Biochemist: The target is a thermonuclease family protein from Ferruginibacter, possibly one domain of it: MKTLLFLLFTTALIAGCNSAEAQSPPHGKVIHIIDGDTYDILLDNHTTKRIRMEGIDAPERGMPFYKLSKNYLSRLCFGAAVSIETTGKDRYGRTLAKTWLATGKEAGLLMVEAGYAWHFKKYSTDIQLANAALKARKNKLGLWAEKSAMAPWAWRKNKININRAKMKLNKFHAA

The starting design is a 65-residue minibinder: SRLERLEQAGLEFLFATQQFKEAQGEVQKGIEEDGEPSDVDRDYYEESKRDLAAAKRRFEEAIAE

The predicted pose of the binder on its target:
């Protein structure tokens, strides 16, 4: 009887702690911009975290518009206090989050609205991102001012194929 | 306002400094791995260097206002 009451009491305490952890989004200062969809935040608890912004995909280094996309995100939030709404991890183990500016605007949505990132439809069904992408494309904003912009996921696939071809050539030369 | 312009110019200078340091690192990595930087890394380095000089100049002008 005493052991059963102890287990029930412990279970209630654990459940309460879990609920408390979910109540407020972390806040921090953006201290480093990696590219148009990835940045480092110094959280108020003094830890640093790399954030991949959910639902968007920005040009990578080596792609056209990499620097313009990176610069636009910098103007939105570099050195600014933001809050993050963690939504999970991607397939590479990066922390996925929405990023909220002091204005109440979401940085990822602003990136797509301005034409400096794609809506990443493979991983997102967000209607606001979809509509923002269509509008940015229709109005030829940012990336859409160019006739043949390649999406980052297509560019990554082409990069993988090129690397596989290089590895085959290296094996022939080493043999 | 003057304070807002000064703060923004300072942030732009700091960002440009970080960007140039990254570009330097990629050039150095290319030298170590391939004996020379790629054309992409070289172009990024030169553009980042130019941007840093411009951001520094704008920050100095904002201080002097």
């Amino acid at each position: 009887m005493k052991t059963l009451l102890f287990l029930l009491f412990t279970t209630a305490l654990i459940a309460g702690c879990n609920s408390a952890e979910a109540q407020s989004p972390p806040h921090g200062k953006v201290i480093h911009i990696i590219d148009g969809d990835t940045y480092d935040i110094l959280l108020d608890n003094h830890t640093t975290k790399r954030i991949r912004m959910e639902g968007i995909d920005a040009p990578e280094r080596g792609m056209p518009f990499y620097k313009l996309s990176k610069n636009y995100l910098s103007r939105l939030c570099f050195g600014a206090a933001v809050s993050i709404e963690t939504t999970g991890k991607d397939r590479y183990g990066r922390t996925l989050a929405k990023t909220w500016l002091a204005t109440g605007k979401e940085a990822g949505l602003l990136m797509v609205e301005a034409g400096y990132a794609w809506h990443f439809k493979k991983y997102s069904t967000d209607i606001q991102l979809a509509n923002a992408a269509l509008k940015a494309r229709k109005n030829k904003l940012g990336l859409w001012a160019e006739k043949s912009a390649m999406a980052p996921w297509a560019w990554r696939k082409n990069k993988i194929n090129i690397n596989r071809a290089k590895m085959k050539l290296n094996k022939f030369h080493a043999a | 306002s003057r304070l807002e312009r000064l703060e923004q110019a300072g942030l732009e200078f700091l960002f440009a400094t970080q960007q140039f340091k990254e570009a330097q690192g990629e050039v150095q990595k290319g030298i170590e791995e391939d004996g020379e930087p790629s054309d992409v890394d070289r172009d990024y380095y030169e553009e980042s260097k130019r941007d840093l000089a411009a951001a520094k100049r704008r920050f100095e002008e904002a201080i002097a206002e």

Where do they meet?

Structural biologist: The binder's first helix lies against the target's strand residues Ile31 to Ile33, loop residue Phe78 and helical Lys70. Its second helix offers acidic side chains to target Arg61 and Lys67. The structures are all models, and every effect on binding is predicted from them rather than measured.

Biochemist: The first candidate changes binder Gln19 to Asp, Val27 to Met and Ser48 to Thr. Gln19 rests on target Lys70, Ser48 grazes Lys67, and Val27 has no steady partner.

Structural biologist: The modelled interface deteriorates, with no reliable pose and no way to single out a cause. The starting design remains the current lead.

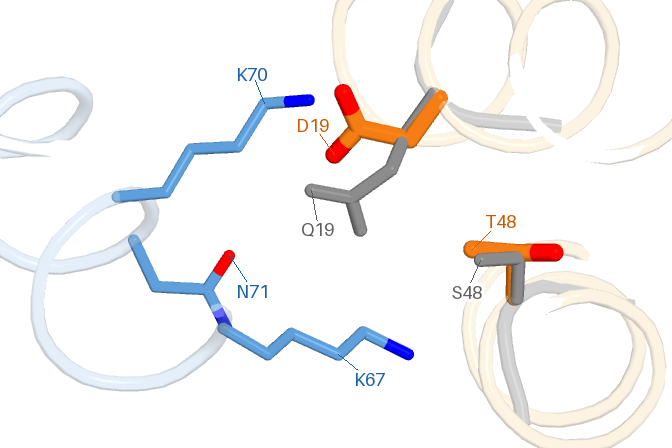
Gln19 to Asp and Ser48 to Thr near target Lys67, Lys70 and Asn71, with old side chains gray, new ones orange and target residues blue. These views use one predicted model apiece and draw its polar contacts as dashes; a bond that most other predictions lack is treated as absent in the text.

Biochemist: What about Phe15 to Ser, Gln18 to Met and Asp43 to Glu? Phe15 lies against target Ile33, Lys70, Asn71, Ser74 and Phe78. Gln18 touches Phe78 and hydrogen-bonds to the Ile31 backbone, while Asp43 is unengaged.

Structural biologist: The modelled interface improves greatly, making this the current lead. The pose shifts: Ser15 hydrogen-bonds to target His32, Met18 packs against Ile31, His32 and Asp40, and Glu43 stays free. Binder Glu22 trades target Lys70 for Arg50, though it also nears the like-charged Asp40. Removing the bulky ring may let the helix settle against the strand, but the credit is shared.

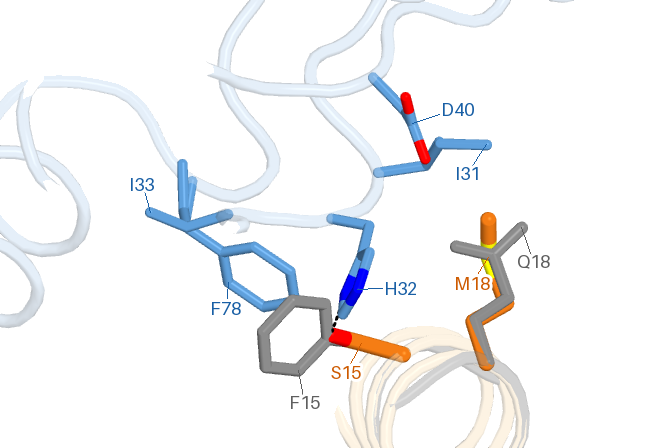
Phe15 to Ser and Gln18 to Met beside target Ile31, His32, Asp40 and Phe78.

Biochemist: Next come Leu11 to Lys, Ser15 to Thr and Tyr44 to Glu. Leu11 contacts target Ile31 and Phe78, Ser15 bonds to His32, and Tyr44 leans on Arg61.

Structural biologist: A steep deterioration leaves the model without a trustworthy pose. Putting lysine's charge against hydrophobic residues is one plausible cause.

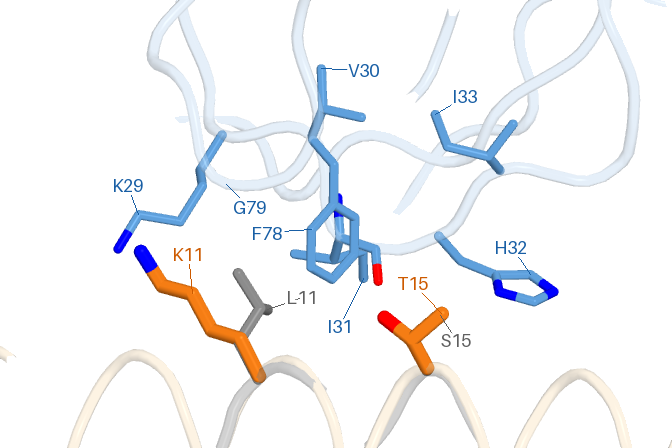
Ser15 to Thr and Leu11 to Lys near target Ile31, His32 and Phe78.

Biochemist: And Met18 to Tyr with Asp34 to Glu? Met18 covers target Ile31, His32 and Asp40, and Asp34 touches Lys166.

Structural biologist: The modelled interface deteriorates badly. Tyr18 keeps only His32, and Glu34 has no steady contact. A rigid ring probably follows this surface less well than flexible methionine.

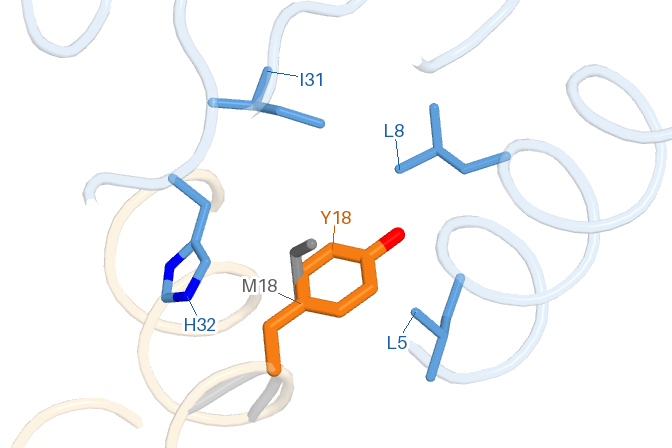
Met18 to Tyr near target Ile31 and His32.

Biochemist: Take Glu12 to Phe, Asp34 to Asn and Asp41 to Trp. The old residues meet target Phe78, Lys166 and Arg61, respectively, the last through a salt bridge.

Structural biologist: Again the interface deteriorates sharply, and no dependable pose emerges. Shedding three negative charges may be costly against such a basic site.

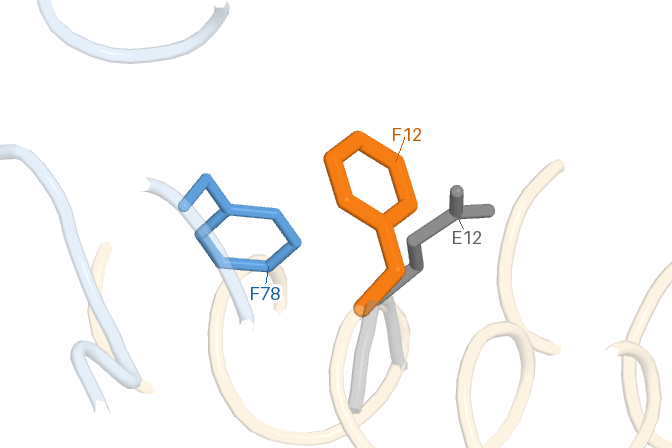
Glu12 to Phe beside target Phe78.

Biochemist: How about Gln8 to Arg and Tyr44 to Phe? Gln8 just brushes target Phe78, and Tyr44 rests on Arg61.

Structural biologist: The modelled interface improves, and both substitutions enter the current lead. Arg8 packs on Phe78 and hydrogen-bonds to its backbone, while Phe44 keeps the Arg61 contact. Arginine's reach is the likelier explanation, although neither change appears alone.

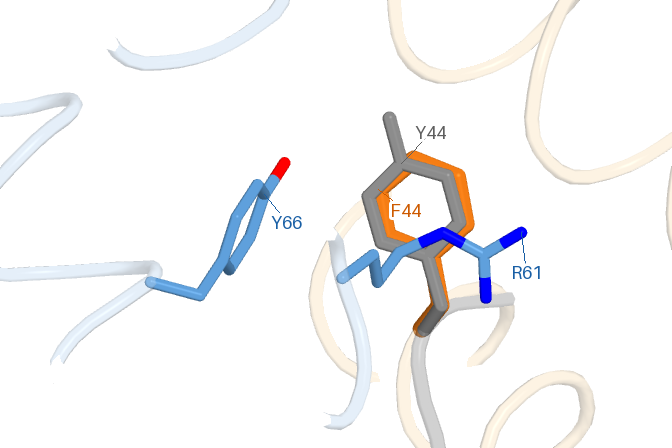
Tyr44 to Phe near target Arg61 and Tyr66.

Biochemist: Now Gln19 to Ser, Glu26 to Tyr and Phe44 to Asp. Gln19 hydrogen-bonds to target Lys70, Glu26 skims Arg61, and Phe44 packs against that arginine.

Structural biologist: The modelled interface is essentially unchanged, so the current lead stays. Tyr26 packs on Arg61, and Asp44 forms salt bridges with Arg61 and Lys67. However, Ser19 hardly reaches His32 or Lys70, and binder Ser15 loses its backbone bond to His32. Gains and losses may cancel.

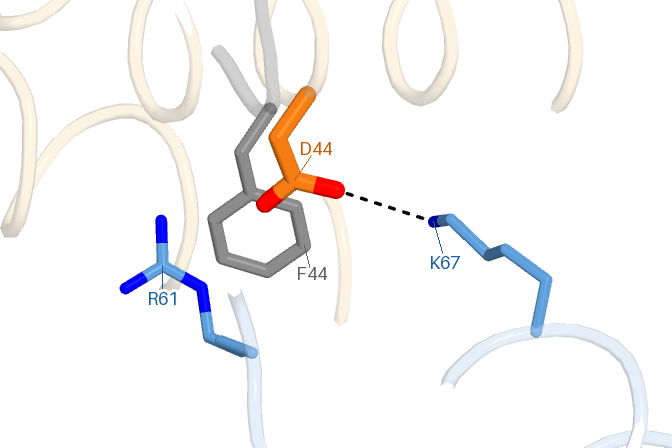
Phe44 to Asp near target Arg61 and Lys67.

Biochemist: What of Ser15 to Thr with Glu26 to Leu? Ser15 bonds to target His32 and touches Phe78, whereas Glu26 only grazes Arg61.

Structural biologist: The interface deteriorates severely, with no convincing pose. Since position 26 has already accepted tyrosine, I suspect threonine's extra methyl crowds position 15.

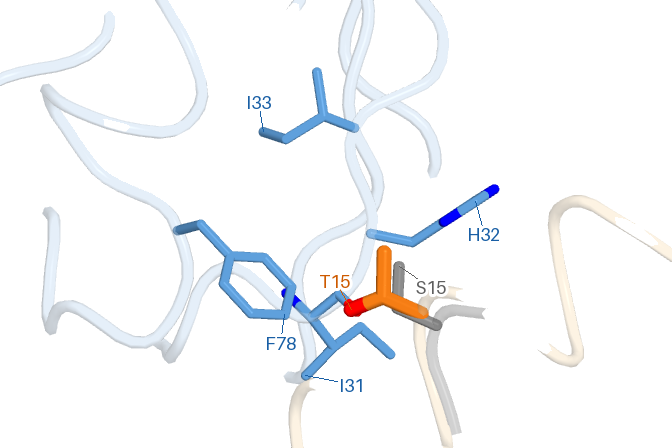
Ser15 to Thr near target His32, Ile33 and Phe78.

Biochemist: Consider Leu11 to Tyr, Ser15 to Tyr and Phe44 to Gln. Leu11 and Ser15 sit against the target's Ile31, His32 and Phe78 patch, and Phe44 against Arg61.

Structural biologist: That brings a large deterioration, and the model cannot place the binder reliably. Two added rings probably overfill the patch.

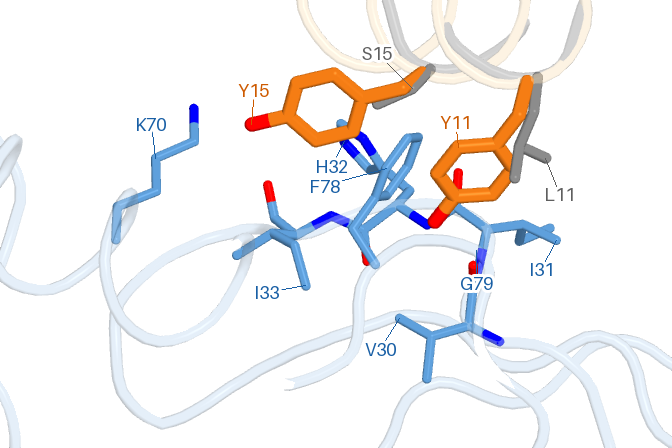
Ser15 to Tyr and Leu11 to Tyr near target Ile31, His32 and Phe78.

Biochemist: And Arg8 to Tyr with Glu47 to Trp? Arg8 holds the backbone of target Phe78, and Glu47 pairs with Lys67.

Structural biologist: The modelled interface deteriorates heavily, and the pose becomes uncertain. Each helix gives up a polar anchor, and either loss could matter.

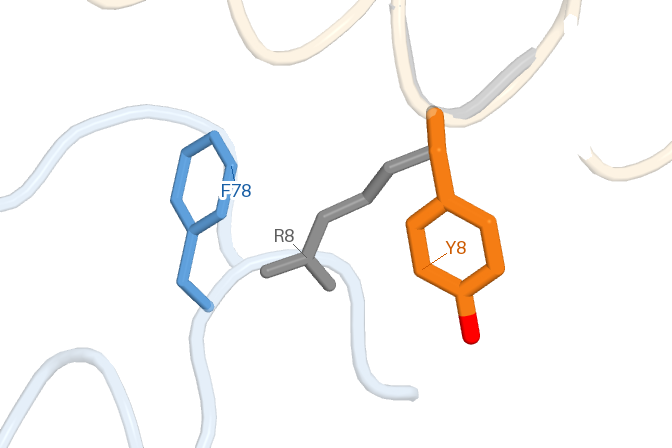
Arg8 to Tyr beside target Phe78.

Biochemist: Then Gln19 to Asn and Glu47 to Leu, replacing the partners of target Lys70 and Lys67?

Structural biologist: It deteriorates greatly. The binder adopts a different pose, with Leu47 on target Arg137 and Asn19 faintly touching Trp118 and nearby residues. The lysine contacts may help keep it at the original site.

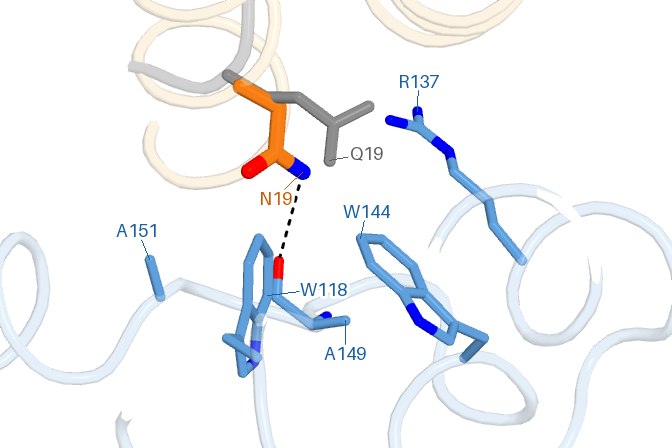
Gln19 to Asn in the new pose, near target Trp118, Arg137 and Trp144.

Biochemist: Suppose we take Arg8 to Met, Leu11 to Val and Ser15 to Met. All three old residues touch target Phe78, with Leu11 also on Ile31 and Ser15 on His32.

Structural biologist: The interface suffers a major deterioration and has no credible pose. Methionine cannot reproduce those side-chain hydrogen bonds, and valine has less reach than leucine.

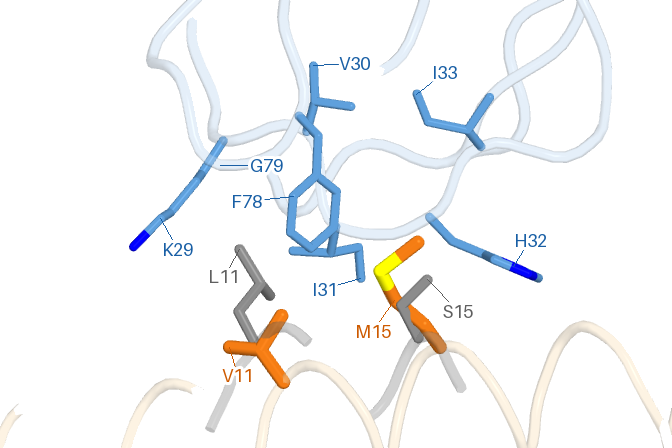
Ser15 to Met and Leu11 to Val near target Ile31, His32 and Phe78.

Biochemist: What happens with Glu22 to Thr, Val40 to Tyr and Asp41 to Tyr? Glu22 engages target His32 and Arg50, Val40 packs on Arg61 and Gly62, and Asp41 pairs with Arg61.

Structural biologist: The modelled interface deteriorates drastically, leaving the placement unresolved. Losing both acids' salt bridges while adding bulk by the loop could explain it.

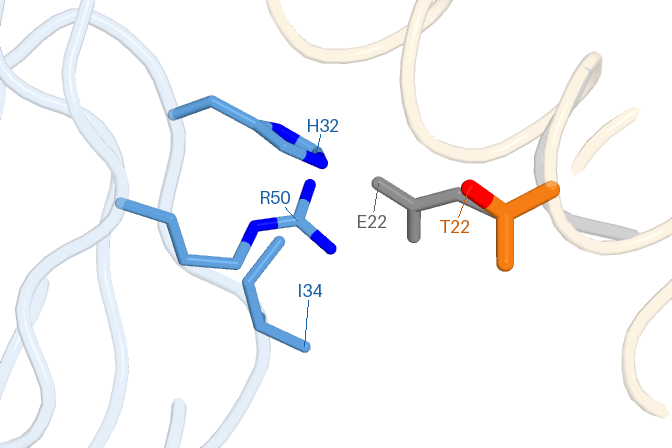
Glu22 to Thr near target His32, Ile34 and Arg50.

Biochemist: Here are Asp34 to Asn, Val40 to Glu and Glu47 to Pro. Asp34 now lacks a steady partner, Val40 meets target Arg61 and Gly62, and Glu47 pairs with Lys67.

Structural biologist: The deterioration is large, with no settled pose. Proline may disrupt the second helix, besides removing a salt bridge.

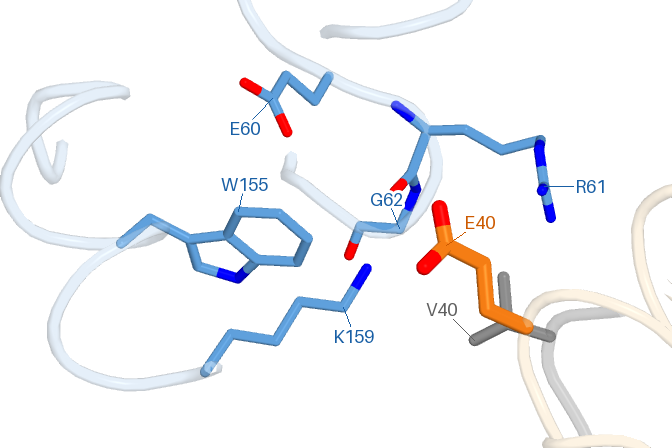
Val40 to Glu near target Glu60, Arg61 and Gly62.

Biochemist: What about Glu7, Glu26 and Glu47, each to Tyr? Glu7 is free, Glu26 brushes target Arg61, and Glu47 bridges to Lys67.

Structural biologist: The interface deteriorates markedly and yields no reliable pose. Tyr26 is tolerated in an earlier candidate, so I lean toward the lost charge at 47.

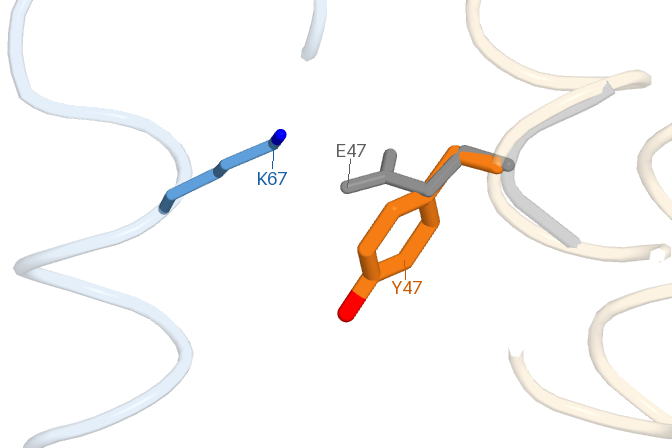
Glu47 to Tyr beside target Lys67.

Biochemist: And Leu11 to Val with Ser15 to Asn? Leu11 spans target Ile31 and Phe78, and Ser15 bonds to His32.

Structural biologist: Here too it deteriorates sharply, without a dependable pose. Asparagine can hydrogen-bond, so its size, or valine's poorer packing, may be responsible.

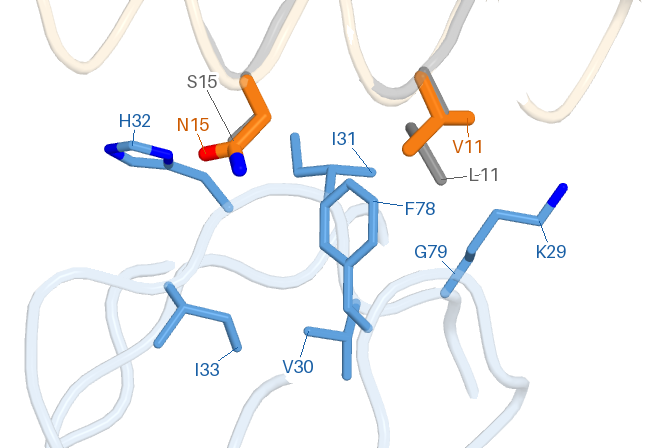
Ser15 to Asn and Leu11 to Val near target Ile31, His32 and Phe78.

Biochemist: Now Gln19 to Asp and Glu22 to Asp. Gln19 bonds to target Lys70, while Glu22 contacts His32 and Arg50 and lies close to Asp40.

Structural biologist: The modelled interface improves, giving a new current lead. Asp19 forms a salt bridge with Lys70 and takes over hydrogen bonding to His32 from binder Ser15. Asp22 keeps Arg50, probably with less repulsion from target Asp40. Binder Leu14 gains target Ile31, though binder Asp41 loses Arg61. Asp19 also appears in the first candidate, so its value may depend on the pose and accompanying substitutions.

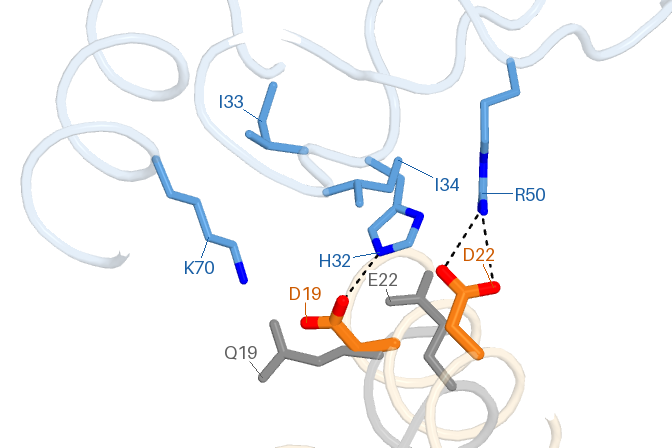
Glu22 to Asp and Gln19 to Asp near target His32, Arg50 and Lys70.

Biochemist: How do Asp22 to Glu and Val40 to Asp fare? Asp22 pairs with target Arg50, and Val40 packs on Arg61 and Gly62.

Structural biologist: The modelled interface deteriorates substantially. Glu22 retains the salt bridge, but the binder's Asp40 scarcely touches the loop. As earlier leads carry Glu22, the lost valine packing seems the likelier cause.

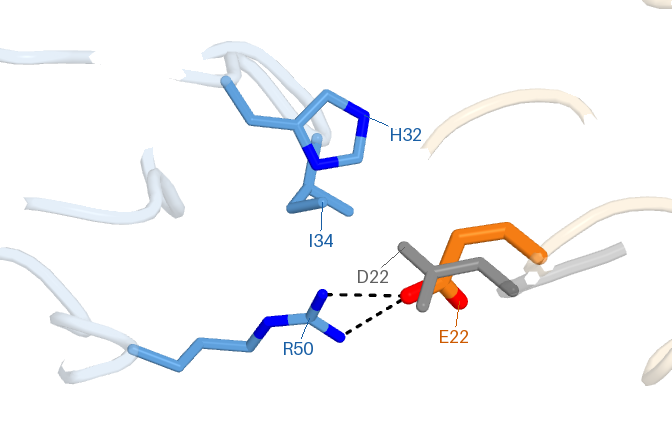
Asp22 to Glu near target His32, Ile34 and Arg50.

Biochemist: And Glu7 to Lys with Glu47 to Ala? Glu7 has no steady contact, and Glu47 now bridges to both target Arg61 and Lys67.

Structural biologist: It deteriorates steeply. Neither new residue engages the target, and binder Leu14 and Met18 lose Ile31. The missing salt bridges probably loosen the whole pose, though lysine's charge could contribute.

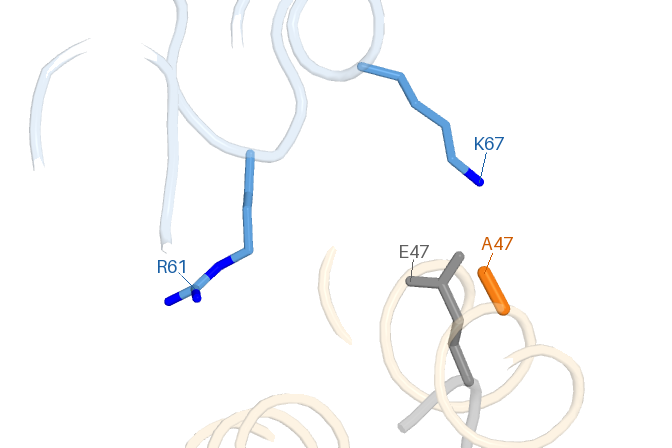
Glu47 to Ala near target Arg61 and Lys67.

Biochemist: Which design comes out best overall?

Structural biologist: The one carrying Gln8 to Arg, Phe15 to Ser, Gln18 to Met, Gln19 to Asp, Glu22 to Asp, Asp43 to Glu and Tyr44 to Phe. Its modelled interface is confident and greatly improved over the start: SRLERLERAGLEFLSATMDFKDAQGEVQKGIEEDGEPSDVDREFYEESKRDLAAAKRRFEEAIAE

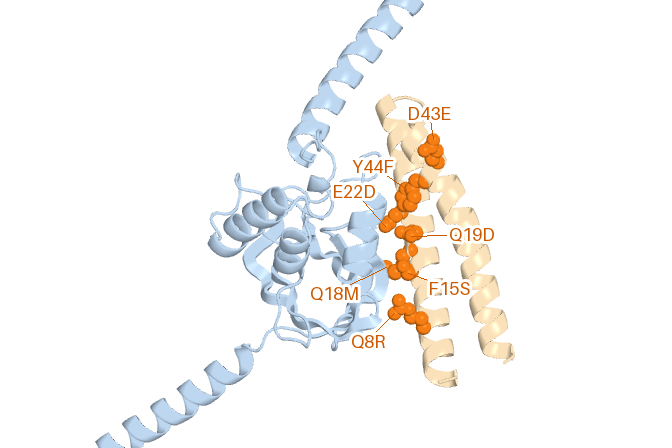
The final complex, with the target pale blue, the binder pale orange and changed side chains as orange spheres.

Biochemist: So what does this target want?

Structural biologist: On the first helix, the predictions favor Arg8 reaching the backbone of target Phe78, hydrophobic Leu11, Leu14 and Met18 around Ile31, and a small serine at 15 beside His32. They favor short acids at 19 and 22, facing Lys70 and Arg50. On the second helix, they favor compact, nonpolar Val40 against the Arg61 loop and Glu47 between Arg61 and Lys67, while position 44 appears to accept a ring or an aspartate.

Because the substitutions come in groups, these preferences are inferences. The predictions argue against enlarging Ser15, replacing Leu11, putting a ring at 18, putting charge or bulk at 40, and removing the acid at 47.